The target is hemoglobin from Chryseolinea.

Target sequence: MKVNVFSRIPMENKHAYEILAEVVPHMKERPGMYFHPVNFNNLRLYMEGFITGLAWGPGEEGNREISRWLGKKVQRGSNVIWTAHVLALANDDEQKAWDLLFHYLEEFLKEKGNPPSKE

Starting nanobody, numbered sequentially along its chain: QVQLQESGGGLVQPGGSLRLSCTASESISSLNRMGWYRQISGKERELVARIGIGIGRTDYSDSVKGRFTITRDNTKNTVYLQMNSLKRGDTAVYYCNAERLVDGIFQDIWGQGTQVTVSS

Co-folded model of the target and the binder:
Amino acid sequence: MKVNVFSRIPMENKHAYEILAEVVPHMKERPGMYFHPVNFNNLRLYMEGFITGLAWGPGEEGNREISRWLGKKVQRGSNVIWTAHVLALANDDEQKAWDLLFHYLEEFLKEKGNPPSKE
Amino acid sequence: QVQLQESGGGLVQPGGSLRLSCTASESISSLNRMGWYRQISGKERELVARIGIGIGRTDYSDSVKGRFTITRDNTKNTVYLQMNSLKRGDTAVYYCNAERLVDGIFQDIWGQGTQVTVSS
């Protein structure tokens, strides 16, 4: 059974970002509601799949967008998905990677909801 | 800027117990992790125990597993280290540590340290 917070929404990217922005804080506070056991590998895999499953607009996919954004944000190119890139930035310290994952995801979402005044 | 205040150190006999407290000067919800490190005389500072502020994940060094327990009270902006079955090798200055993530960079905040001495 799909959780009601993940009900079908129109194809507009706005709804995908709105759902993600609503769920991410809850997942950060109560990760055991989403995956078990609670560890970084399960967090990253669950988050990747959750984002893939949202309704993105034509030619867009959230994990690719976040990966592109992260590479520019940290000025360090990477050929891996953003969650693996985060682990590398944390020098394979999974506790740091956990914190960085939510930090960058929240920052990404903040920028999408409140873009710079000059485009 | 966050300041950390430790308390609870002292002198105890082997096998005894102590409880350390560390109170942050502002809400710990803005921190990523808090914990305790110790410096045994003549050695580098080493991790003892730490706890994630959000979900409360804990890490312990192998030397203290089963004897020490870290907990937190977000309403008091405080973390506690319960130290049981203390050994002479636990004698050290214990430092409270907090991690703050600022612009993608982890910053460490340190307390002044509290002495724990295990001696008979």

All structures and binding outcomes here are computed rather than measured.

The D103→G, F106→S variant of the binder loses predicted affinity relative to the starting design, which remains the reference. Both changes shrink side chains in CDR3, removing a negative charge and an aromatic ring. Neither design is placed reliably on the target, so contacts cannot explain the loss.

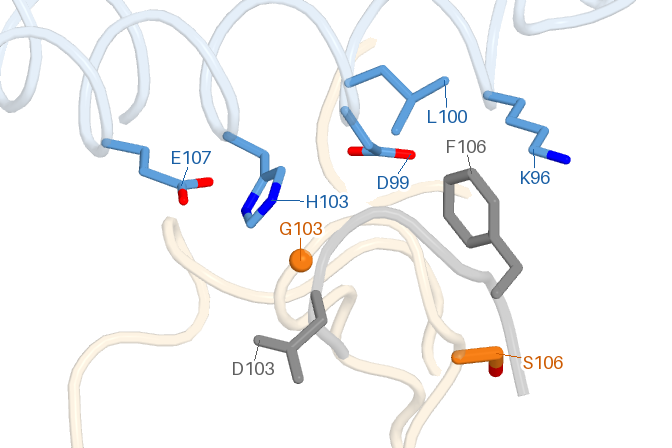
Binder changes F106→S and D103→G, with old side chains in gray, new ones in orange and target K96, D99, L100, H103 and E107 in blue. In every panel, a dashed line is a polar contact in that particular model; the description keeps to bonds found in a majority of the models.

Seemingly, the R33→Y, F106→M candidate's computed affinity is lower than that of the reference. CDR1 trades a positive charge for a phenol, and CDR3 trades a rigid ring for a flexible thioether. The binding mode is still uncertain, and the two effects cannot be separated.

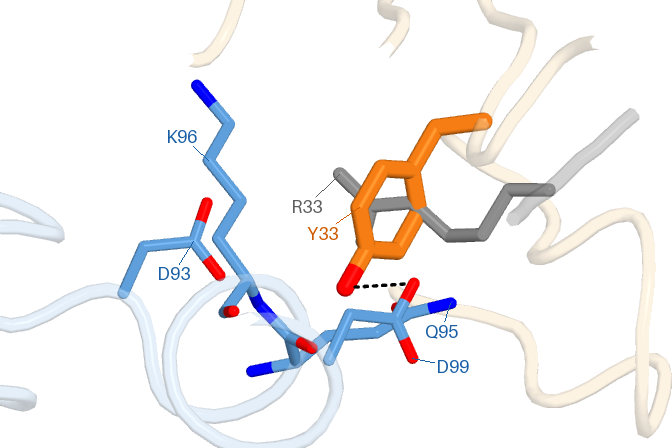
Binder change R33→Y with target D93, Q95, K96 and D99.

Combining I55→G, L101→Y and F106→E weakens predicted binding. The candidate strips a hydrophobic side chain from CDR2 and makes two nonpolar CDR3 positions more polar. Lost hydrophobic surface is a possible cause, but there is no dependable pose to check it against.

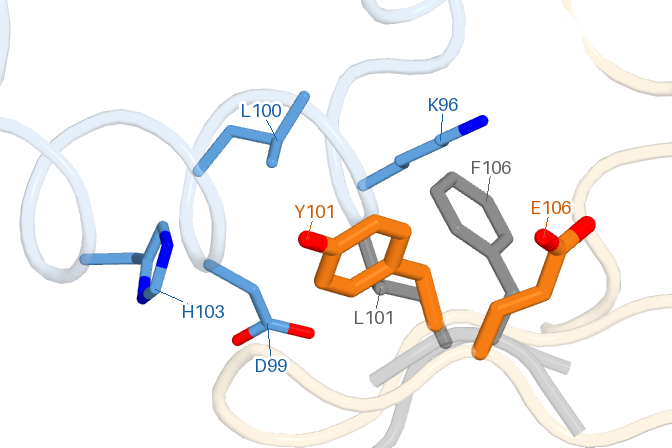
Binder changes L101→Y and F106→E with target K96, D99, L100 and H103, the old binder overlaid on the new pose.

The modeled complex suggests that D103→R with F106→L loosens binding to the target. One change reverses a CDR3 charge, and the other keeps position 106 hydrophobic but removes its ring. The binder's placement is again unresolved, and the starting design stays the reference.

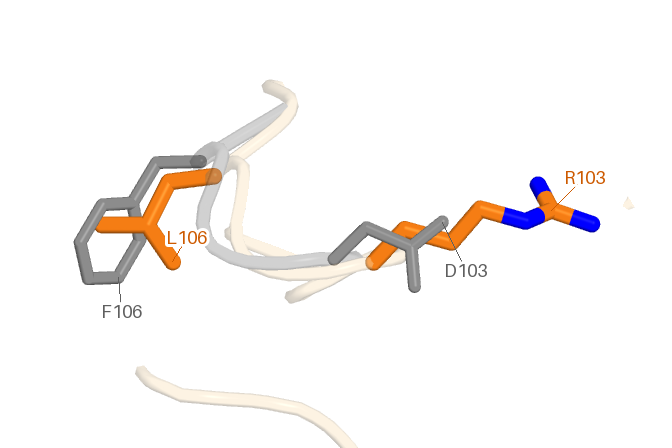
Binder changes F106→L and D103→R, the old binder overlaid on the new pose, with no target residue near enough to draw.

The F106→Y variant gains predicted affinity and becomes the reference. The binder now adopts a defined pose, in which this CDR3 tyrosine rests against target K96 and D99 and hydrogen bonds to D99. Tyrosine keeps the ring and adds only a hydroxyl, which plausibly helps settle the loop on this partly charged helix.

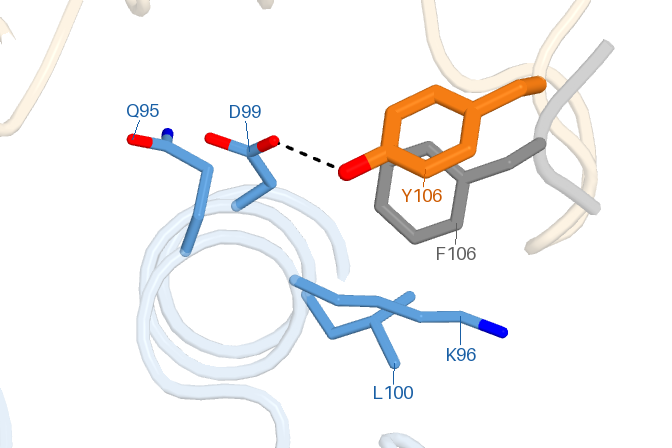
Binder change F106→Y with target Q95, K96, D99 and L100.

The G54→H, R57→S candidate's predicted affinity appears lower than that of the new reference. Before these CDR2 changes, binder G54 grazes target W98 and binder R57 forms a salt bridge with target E94. Afterward the pose is uncertain. Losing the charge pair could be responsible, as could an imidazole that suits position 54 poorly.

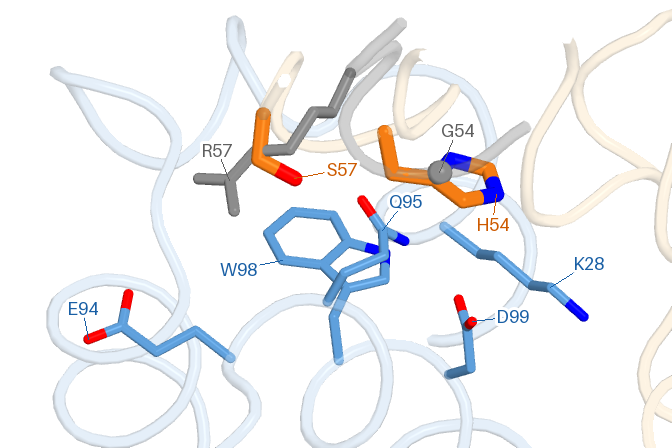
Binder changes G54→H and R57→S with target K28, E94, Q95, W98 and D99.

R33→N together with L101→H greatly weakens modeled binding. In the reference, binder R33 only brushes target Q95 and D99, whereas binder L101 sits against target D99, L100 and H103. The candidate has no reliable placement. Replacing a well-packed leucine with a polar ring seems the likelier cause, although neither change is tested alone.

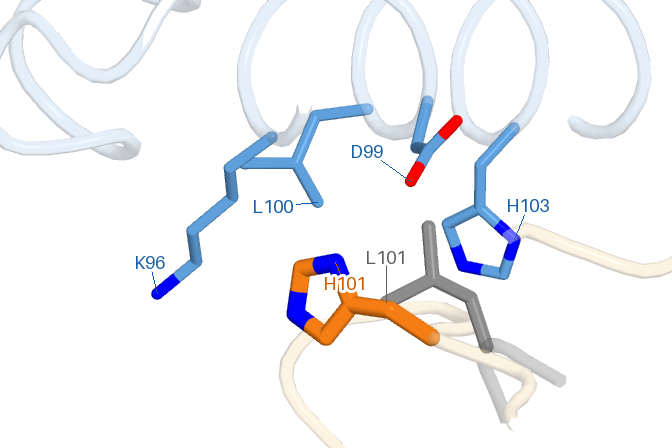
Binder change L101→H with target K96, D99, L100 and H103, the variant overlaid on the earlier pose.

Modeling suggests that L101→M with Y106→V loosens binding sharply. The two original CDR3 residues together cover target K96, D99, L100 and H103, and without them the defined pose disappears. Both replacements are hydrophobic, so hydrophobicity alone seems insufficient. Methionine lacks leucine's branching, and valine has neither the reach nor the flat face of an aromatic ring.

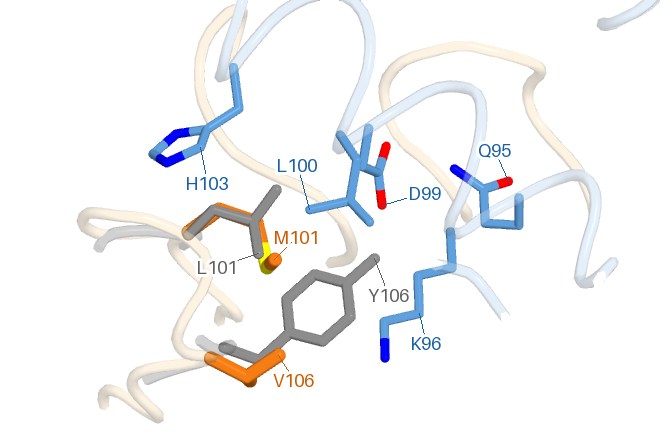
Binder changes L101→M and Y106→V with target Q95, K96, D99, L100 and H103, the variant overlaid on the earlier pose.

The R57→N, L101→F, D103→G variant loses much of its predicted affinity. It removes binder D103 from beside the like-charged target E107, which might be expected to help. However, it also gives up the arginine that pairs with target E94 and puts a bulkier ring where leucine meets target D99, L100 and H103. No clear pose remains, and any electrostatic relief is apparently outweighed.

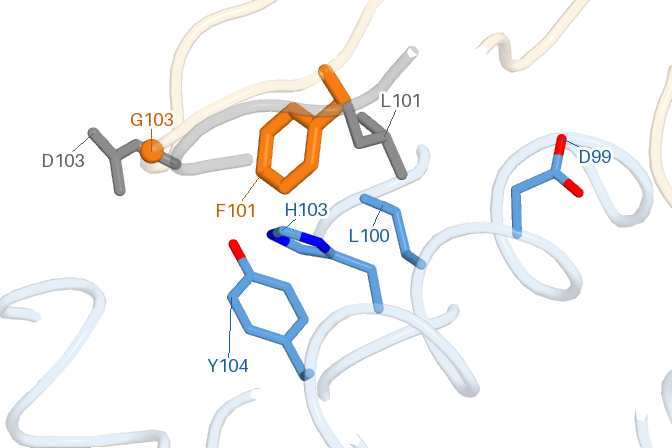
Binder changes L101→F and D103→G with target D99, L100, H103 and Y104.

Seemingly, the Y106→F, D108→N candidate's computed affinity is higher than that of the reference, and both changes are carried forward. The restored phenylalanine gives up the hydrogen bond to target D99 but lies against target L100 as well as K96 and D99. Elsewhere, binder R33 gains a salt bridge with target D93 and packs against Q95, although it also approaches the positive target K96.

This candidate differs from the starting design only by D108→N, so that change accounts for its advantage over the start. Binder position 108 makes no persistent target contact in either form, which suggests an indirect effect, perhaps on CDR3 shape or through less negative charge near an acidic surface.

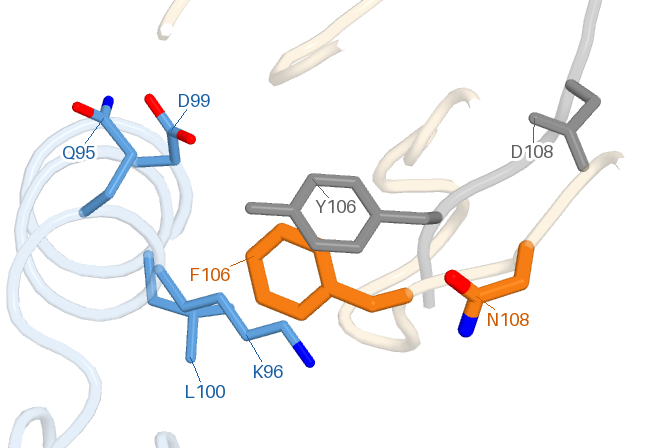
Binder changes Y106→F and D108→N with target Q95, K96, D99 and L100.

Combining I55→V, L101→E and F106→Y severely weakens predicted binding. In the reference, binder I55 leans on target W98, while binder L101 and F106 both meet target D99 and L100. The candidate cannot be placed with confidence. Tyrosine is accepted at 106 in an earlier background, so suspicion falls more on glutamate, which exchanges leucine's fit for a negative charge near target D99. Shortening I55 may also contribute.

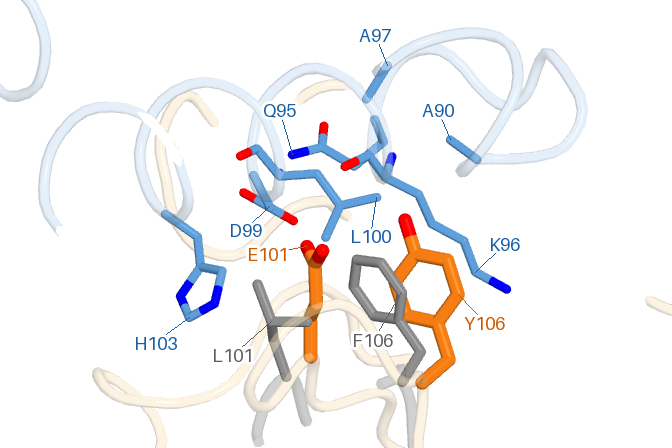
Binder changes L101→E and F106→Y with target residues including K96, D99, L100 and H103, the variant overlaid on the earlier pose.

The modeled complex suggests that G54→R, R57→S and Q107→K together tighten binding, and this candidate becomes the reference. Where glycine has no lasting contact, binder R54 lies along target W98 and D99, forms a salt bridge with D99 and makes a backbone hydrogen bond to Q95. Arginine suits such a site, offering a long side chain to the indole and a positive tip to the carboxylate.

Nearby, binder N32 gains packing against target Q95 and a hydrogen bond to its backbone, binder I55 reaches target E94, and binder R33 no longer sits close to target K96. Binder position 57 only skims target Q95 before and after, and 107 has no steady partner. The contacts therefore point to R54, though no candidate isolates it.

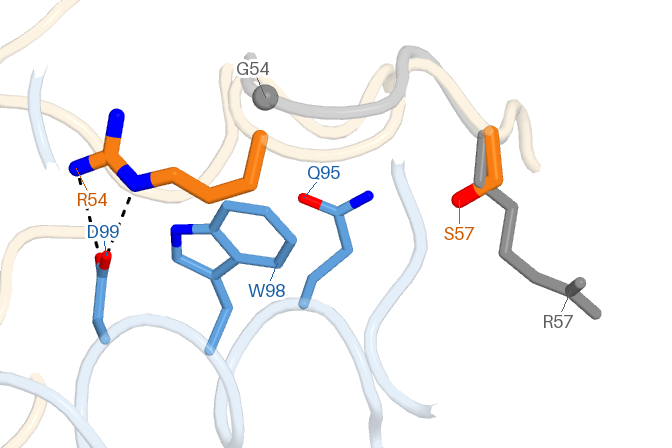
Binder changes G54→R and R57→S with target Q95, W98 and D99, the old binder overlaid on the new pose.

The D103→N, G104→T variant keeps about the same predicted affinity and is not carried forward. Binder residue 103 makes only glancing contact with target H103, whether charged or neutral. Binder T104 packs against target H103 and Y104, where glycine just brushes L100 and H103. The added contact at this edge of the site brings no evident net benefit.

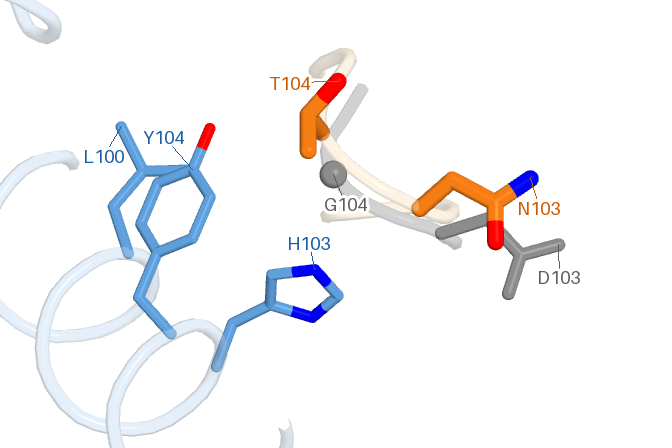
Binder changes G104→T and D103→N with target L100, H103 and Y104.

The R54→Y, I55→G, F106→E candidate's computed affinity appears far lower than that of the reference. Tyrosine cannot reproduce the salt bridge to target D99, and glycine removes a side chain that contacts target N39, E94, Q95 and W98. Glutamate replaces the ring lying on target K96, D99 and L100 with an acid. The pose becomes undefined, and any of these losses could contribute.

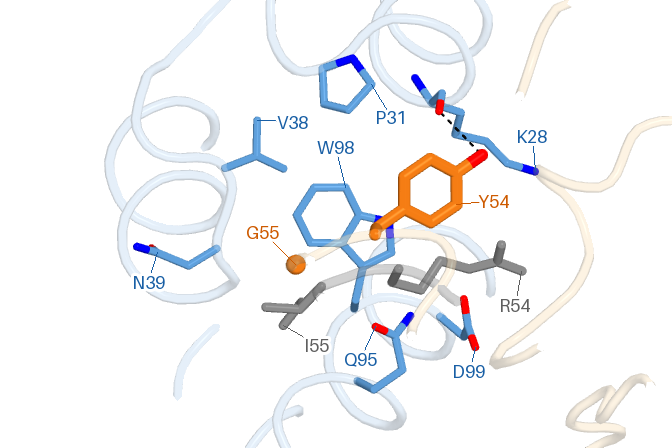
Binder changes R54→Y and I55→G with target residues including V38, N39, Q95, W98 and D99.

G52→S with F106→D strongly weakens predicted binding. Binder G52, in CDR2, has only marginal contact with target Q95, whereas F106 is seated on target K96, D99 and L100. The candidate lacks a trustworthy pose. A short aspartate probably cannot replace the ring's packing and may repel target D99, although crowding by the new serine is not excluded.

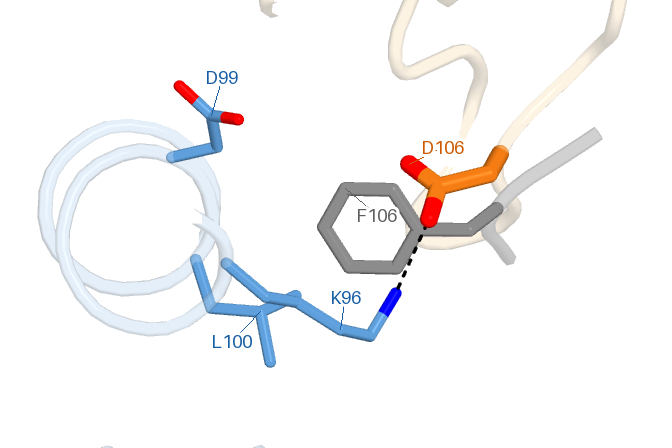
Binder change F106→D with target K96, D99 and L100.

Modeling suggests that E99→I alone greatly loosens binding to the target. This CDR3 glutamate of the binder scarcely contacts target K96, yet isoleucine leaves the complex without a reliable pose. Direct contacts do not explain so large an effect. The glutamate may support the loop's conformation or complement the lysine's charge at a distance.

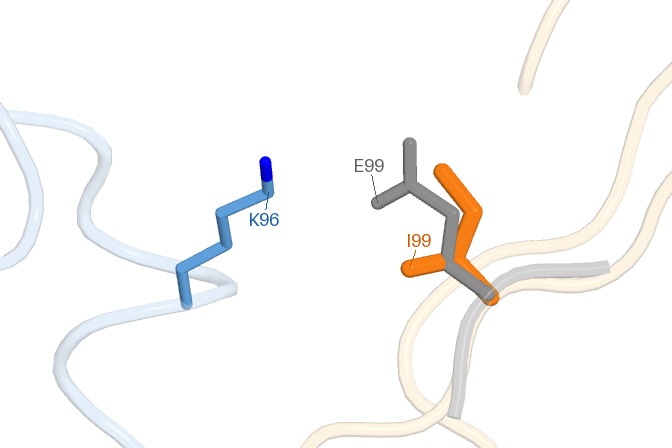
Binder change E99→I with target K96, the variant overlaid on the earlier pose.

The best design overall carries G54→R, R57→S, Q107→K and D108→N, with phenylalanine restored at 106. It is predicted to bind far better than the starting design, through a confidently modeled interface.

Final sequence: QVQLQESGGGLVQPGGSLRLSCTASESISSLNRMGWYRQISGKERELVARIGIRIGSTDYSDSVKGRFTITRDNTKNTVYLQMNSLKRGDTAVYYCNAERLVDGIFKNIWGQGTQVTVSS

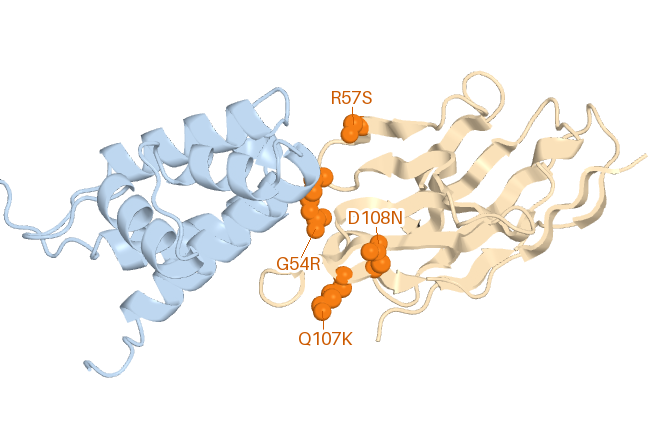
The whole final complex, with the target in pale blue, the binder in pale orange and side chains that differ from the start as orange spheres.

The predictions favor a binder that covers the largely helical target stretch from D93 to H103 with all three CDRs. Arginines at binder positions 33 and 54 pair with target D93 and D99, respectively, and the amide of binder N32 hydrogen bonds to target D99 and the Q95 backbone. Branched hydrophobic side chains supply packing, with binder I55 against target N39, E94, Q95 and W98, and binder L101 against target D99, L100 and H103. Binder position 106 fares best with an aromatic ring over target K96, D99 and L100.

Away from the main contacts, the predictions favor keeping binder E99 and having asparagine rather than aspartate at 108. They disfavor replacing binder L101, trimming I55, or putting small, aliphatic or acidic residues at 106, although these warnings all rest on candidates with several changes at once.